A glutamate near the end of a helix marks this site on the target, a MarR family transcriptional regulator from Alphaproteobacteria, and the starting nanobody gathers its CDR2 loop around it. All structures and outcomes here come from a structure prediction model, so real binding may differ.

Target sequence: MSFDLDRFLPYRLSVAAARLSRRFAALYEAEAGLSTPEWRVLAHLAHSGAVSVRDITARVHLDKSMVSRAASRLQEAGLVRKSGNAADRRLVALELTPAGRALMARLGRIAEAFQADLLAELGPEAEALDRALAKIDQRENRD

Starting nanobody: QVQLQESGGGLVQAGGSLRLSCAASGNTKSFPLMGWYRQAPGKEREFVAAITNLGSTIYADSVKGRFTISRDNAKNTVYLQMNSLKPEDTAVYYCASVLGGYWGQGTQVTVSS

In silico complex, binder last:
Amino acid sequence: MSFDLDRFLPYRLSVAAARLSRRFAALYEAEAGLSTPEWRVLAHLAHSGAVSVRDITARVHLDKSMVSRAASRLQEAGLVRKSGNAADRRLVALELTPAGRALMARLGRIAEAFQADLLAELGPEAEALDRALAKIDQRENRD
Amino acid sequence: QVQLQESGGGLVQAGGSLRLSCAASGNTKSFPLMGWYRQAPGKEREFVAAITNLGSTIYADSVKGRFTISRDNAKNTVYLQMNSLKPEDTAVYYCASVLGGYWGQGTQVTVSS
Repeated sequence: MSFDLDRFLPYRLSVAAARLSRRFAALYEAEAGLSTPEWRVLAHLAHSGAVSVRDITARVHLDKSMVSRAASRLQEAGLVRKSGNAADRRLVALELTPAGRALMARLGRIAEAFQADLLAELGPEAEALDRALAKIDQRENRD
Repeated sequence: QVQLQESGGGLVQAGGSLRLSCAASGNTKSFPLMGWYRQAPGKEREFVAAITNLGSTIYADSVKGRFTISRDNAKNTVYLQMNSLKPEDTAVYYCASVLGGYWGQGTQVTVSS
């Protein structure tokens, strides 16, 4: 039996996502020298506010050691800090500093421009793609 | 390989101004995110300001409105203009490639009351 990998959607989506991620990474690397793990930690904190390291690891689709190293580098740079109450470890979290928020405001504008360009490239297909992705997400997330 | 050299530190009275410079040299290309940090005796090093490759600036709250970071990419040099200096600004100031791992040796800034 001949299995057509090039038409297998999980494989195609993985390749397409990797290509888009590399295109965007070139922008935040050029702007600020961020690695992909650093970008994902910053972006998640900007979106979600203060969250635990465990929650970050689950959301950013990176292993724990990559998240831990990125967080440590961002802390040394003054872009991220620990927050919360030491009496309850669930209250110990990571959050952006004012410097981290200012950087993410700039990177957010770059991300918005990238998104606008991507949607323009897709043209009429953009809405269909969004609906298809939402359907996949509903099954995985049980919304 | 890559070296960062600070200059422009010194002694100044409160309310005065200083301009720090950081020249980058070595066998590497541009440093996208450059910054200034400072460390007072007995305290942890703290973030002061940073500037991106395209010129966007980031400041610690304690220096906003008083300090201005700028860069000249043709000269591989970053500047920190420090105005309205306070005794609390007394520290060793370090230039760094933020997230790049390169640090200068530091330049002393002393603000007398």

Numbering runs sequentially along each chain, without an antibody scheme. The glutamate is target E31, held by binder T52, N53 and L54. Binder S56 hydrogen-bonds to target R106, while I58 lies against target A99, A102 and L103. From the framework, F47 meets target A99 and Y37 hydrogen-bonds to the backbone of target A77. Each variant is built on and compared with the template, the best design so far, and every substitution is in the binder.

The first variant combines P32A in CDR1 with G100R in CDR3, and is predicted to strengthen binding. Alanine keeps the proline's contact with target A32 but gives up target G33. Where glycine made no lasting contact, arginine forms a salt bridge with target E38, although it also approaches the like-charged target R73. The bridge is a plausible source of the gain, but neither substitution is tested alone. Both enter the template.

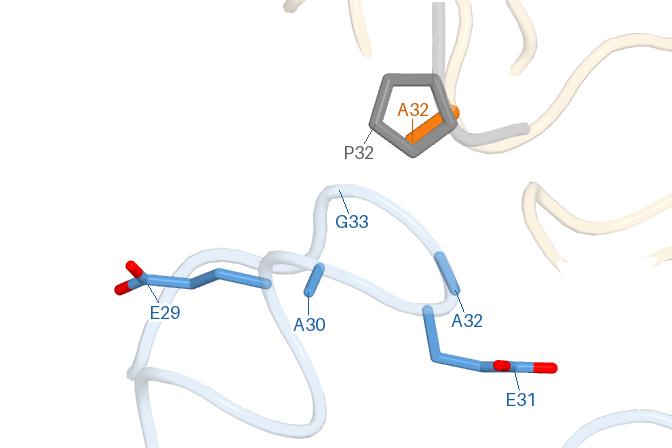
P32A beside target E31, A32 and G33, with the old side chain gray, the new one orange and target residues blue. Each close-up shows one of several predicted models, with close polar atoms joined by dashes; some don't hold up in repeat predictions, and the text doesn't count them.

A32D ranks far worse. The binder's alanine rests against target A32, and with aspartate the model cannot place the nanobody reliably. A carboxylate probably suits neither this small nonpolar contact nor the acidic target E29 and E31 nearby.

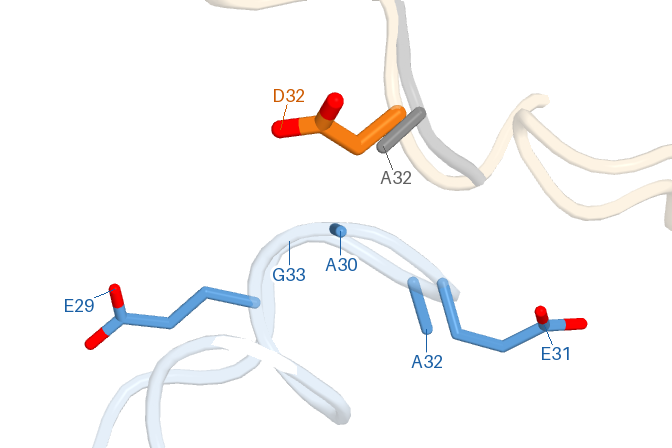
A32D near target E29, E31, A32 and G33.

Next along CDR1, L33R is expected to be a much weaker binder. Leucine also leans on target A32, whereas arginine leaves the binding arrangement uncertain. A long, charged side chain may be hard to accommodate against that methyl group.

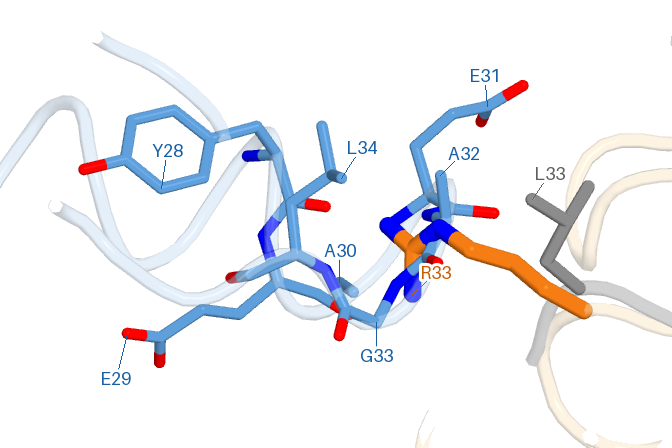
L33R laid onto the earlier design's pose, near target E31, A32, G33 and L34.

With T57S in CDR2 and L99Y in CDR3, the nanobody is far less likely to bind, by the model. In the template, T57 makes a backbone hydrogen bond to target R106, and L99 nestles among target L34, L74 and L79. The variant has no dependable placement. Tyrosine may be too large and polar for those leucines, but the serine could share the blame.

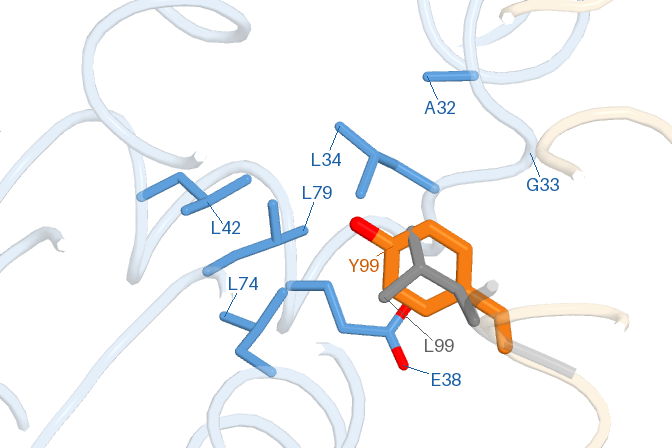
L99Y among target L34, E38, L74 and L79.

L54I, in CDR2, is predicted to weaken binding. Isoleucine touches target E31 just as leucine does. Elsewhere, binder V98 gains contact with target A77 and R100 moves away from target R73. Neither shift looks harmful, so the contacts leave the decline unexplained.

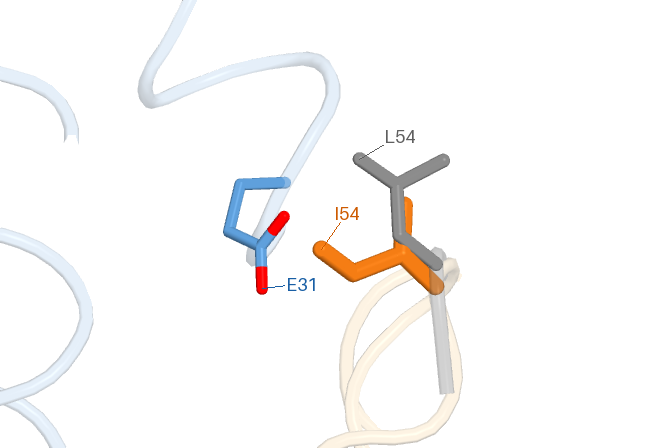
L54I beside target E31.

G101I, in CDR3, ranks worse. Glycine has no persistent partner, while isoleucine reaches target E76. A hydrocarbon against an acidic residue may offer too little to repay the loss of glycine's backbone freedom.

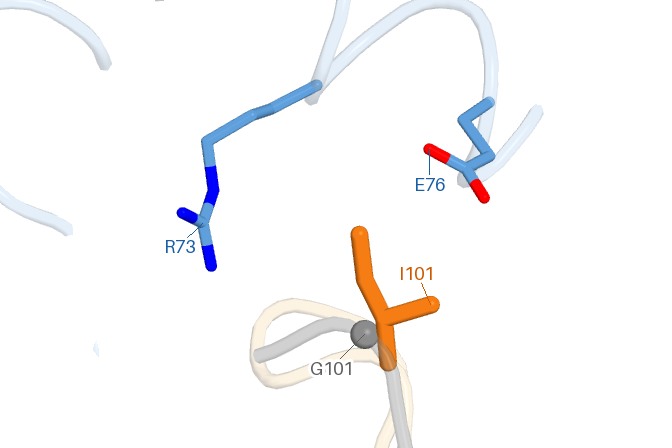
G101I near target R73 and E76.

S56H, in CDR2, leaves predicted binding about the same. The template's serine only touches target R106, and histidine adds a hydrogen bond to it. However, binder R100 loses both its salt bridge to target E38 and its proximity to target R73. These changes may cancel, and the template keeps serine.

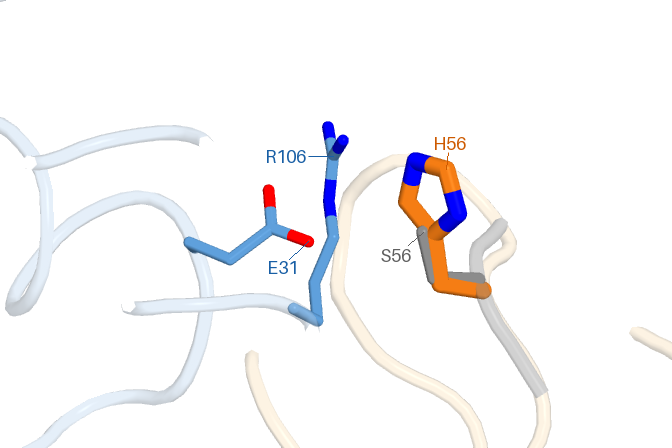
S56H with target E31 and R106.

The L99F variant is expected to be a weaker binder. Phenylalanine retains leucine's contacts with target L34, L74 and L79 and extends to target E38, while binder R100 parts from E38 and from target R73. The ring seems to crowd out its neighbor's salt bridge.

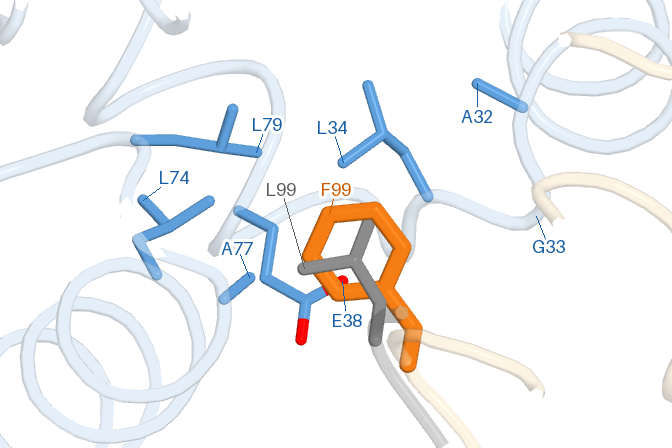
L99F among target L34, E38, L74 and L79.

S56F makes the nanobody more likely to bind, by the model. Like serine, phenylalanine meets target R106, but it also reaches target A102, and binder V98 picks up target A77. A broad nonpolar ring can lie along an arginine's aliphatic stem or face its charged tip, which may explain the benefit. F56 joins the template.

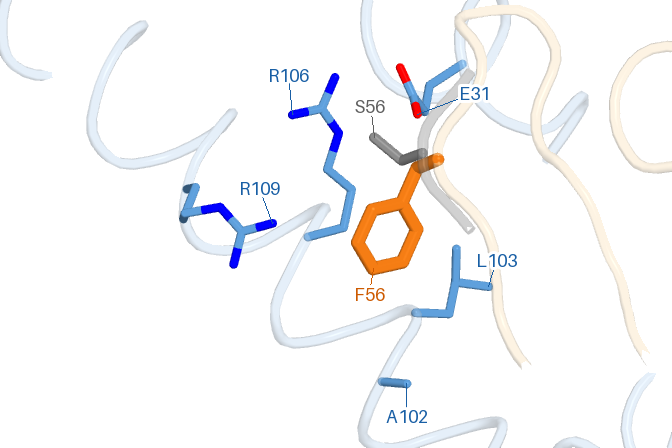
S56F near target A102, L103 and R106.

L99V ranks better. In this template leucine touches only target L34, whereas valine meets target L34, E38 and L74, although binder V98 loses target A77. Given the phenylalanine result, a compact side chain probably lets CDR3 settle closer without displacing the salt bridge. V99 is carried forward.

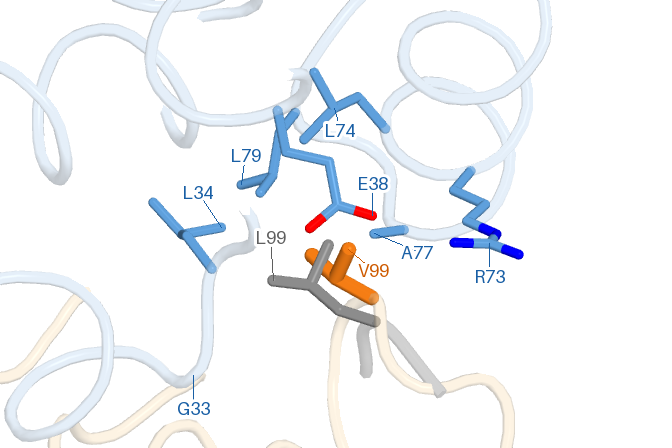
L99V with target L34, E38 and L74.

F56R is predicted to weaken binding sharply. The ring lies along target R106, and with arginine in its place the model finds no convincing complex. Repulsion between the positive charges is the likely cause.

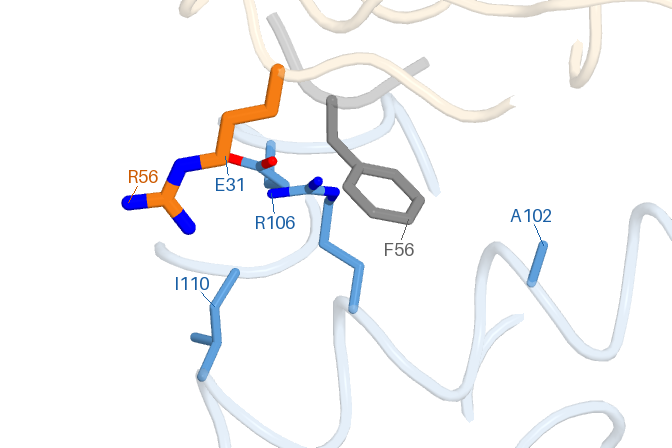
F56R near target E31, A102 and R106.

Back in CDR1, L33V ranks far worse. Leucine contacts target A32, but with valine the nanobody's position becomes uncertain. Since arginine also fares badly here, the position appears to need both leucine's reach and its nonpolar character.

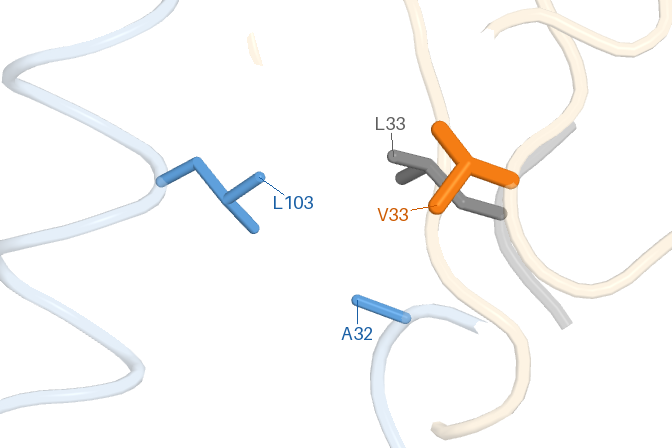
L33V near target A32 and L103.

R100D is expected to give a weaker binder. Arginine bridges to target E38 and hydrogen-bonds to the backbone of target G33, while aspartate merely grazes G33. Binder V99 also loses target E38 and L74, though V98 regains target A77. The arginine's polar bonds evidently outweigh its closeness to target R73, and may hold the loop in place.

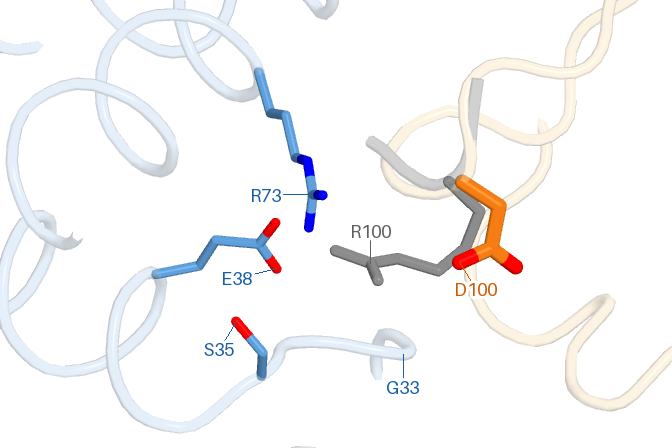
R100D with target G33, E38 and R73.

Together, N53D in CDR2 and R100K in CDR3 leave the nanobody much less likely to bind, by the model. N53 hydrogen-bonds to the backbones of target A30 and E31, and R100 engages target G33 and E38, but the variant cannot be docked with confidence. Aspartate may be repelled by E31, and lysine keeps the charge with fewer hydrogen-bond donors. Their effects cannot be separated.

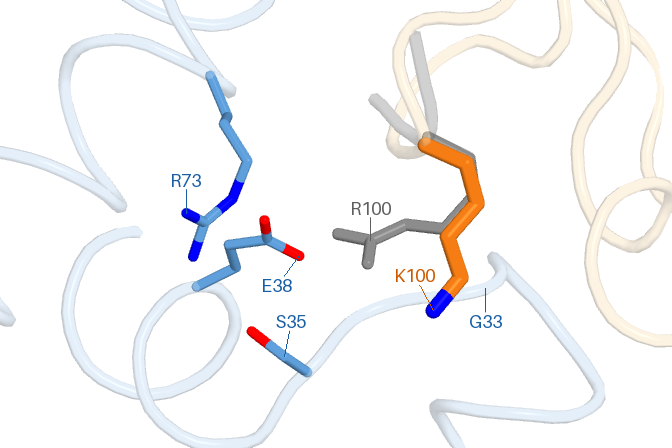
R100K with target G33, E38 and R73.

L54F is predicted to strengthen binding. Leucine touches only target E31, while phenylalanine spreads onto target A30 too. The flat ring plausibly covers more of this helix end than leucine or isoleucine can. The template takes F54.

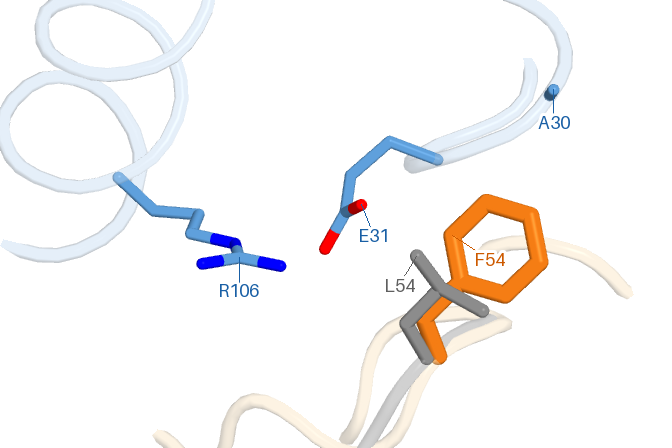
L54F with target A30, E31 and R106.

T52A, in CDR2, ranks far worse. Threonine hydrogen-bonds to target E31 and sits snugly against it, whereas alanine hardly reaches it. Binder N53 also loses its hold on target A30 and E31, backbone hydrogen bonds included. This suggests that the threonine anchors the surrounding loop.

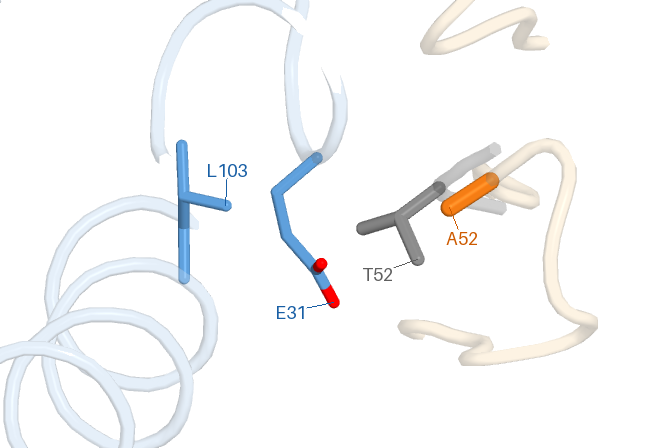
T52A near target E31 and L103.

A32L paired with F56D is expected to make a weaker binder. The nanobody adopts a different pose, giving up the old contacts of these positions with target A32 and R106. Leucine now meets target A113 and D117, with a backbone hydrogen bond to the latter, and aspartate forms a salt bridge with target R109. Either substitution could drive the move, and the new contacts say little about the original site.

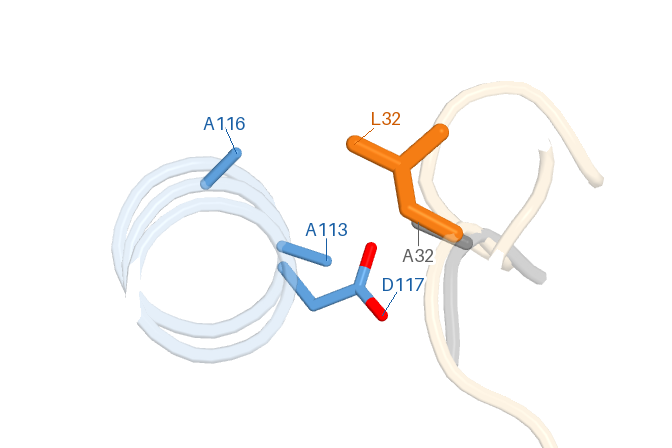
A32L near target A113, A116 and D117, with the old binder laid onto the new pose.

The best design overall is the template carrying P32A, L54F, S56F, L99V and G100R. It ranks far better than the starting nanobody, and its interface is predicted with confidence.

Final nanobody: QVQLQESGGGLVQAGGSLRLSCAASGNTKSFALMGWYRQAPGKEREFVAAITNFGFTIYADSVKGRFTISRDNAKNTVYLQMNSLKPEDTAVYYCASVVRGYWGQGTQVTVSS

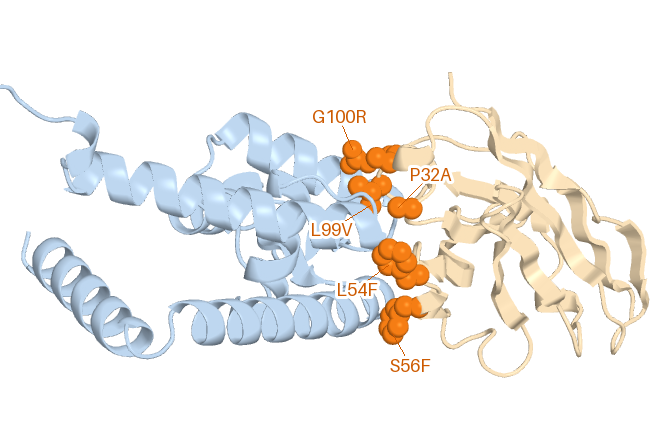
The final complex, with the target pale blue, the binder pale orange and side chains that differ from the start as orange spheres.

The predictions favor a binder that grips target E31 through the hydroxyl of T52 and the backbone of N53, with aromatic rings at binder position 54, over target A30 and E31, and at 56, along target R106. Against target A32, they favor leucine at binder position 33 and a small, uncharged residue at 32. In CDR3, they favor compact valine at 99, beside target L34 and L74, and arginine at 100 to pair with target E38. Binder Y37, F47 and I58 keep their contacts from start to finish, though their importance is untested.

By the model, the things to avoid are an acid at binder position 32 or 100, arginine at 33 or 56, valine at 33, isoleucine at 54 or 101, a ring at 99 and loss of the threonine at 52. Added contacts tend to help the prediction when they suit the local chemistry and leave the bonds to target E31 and E38 intact.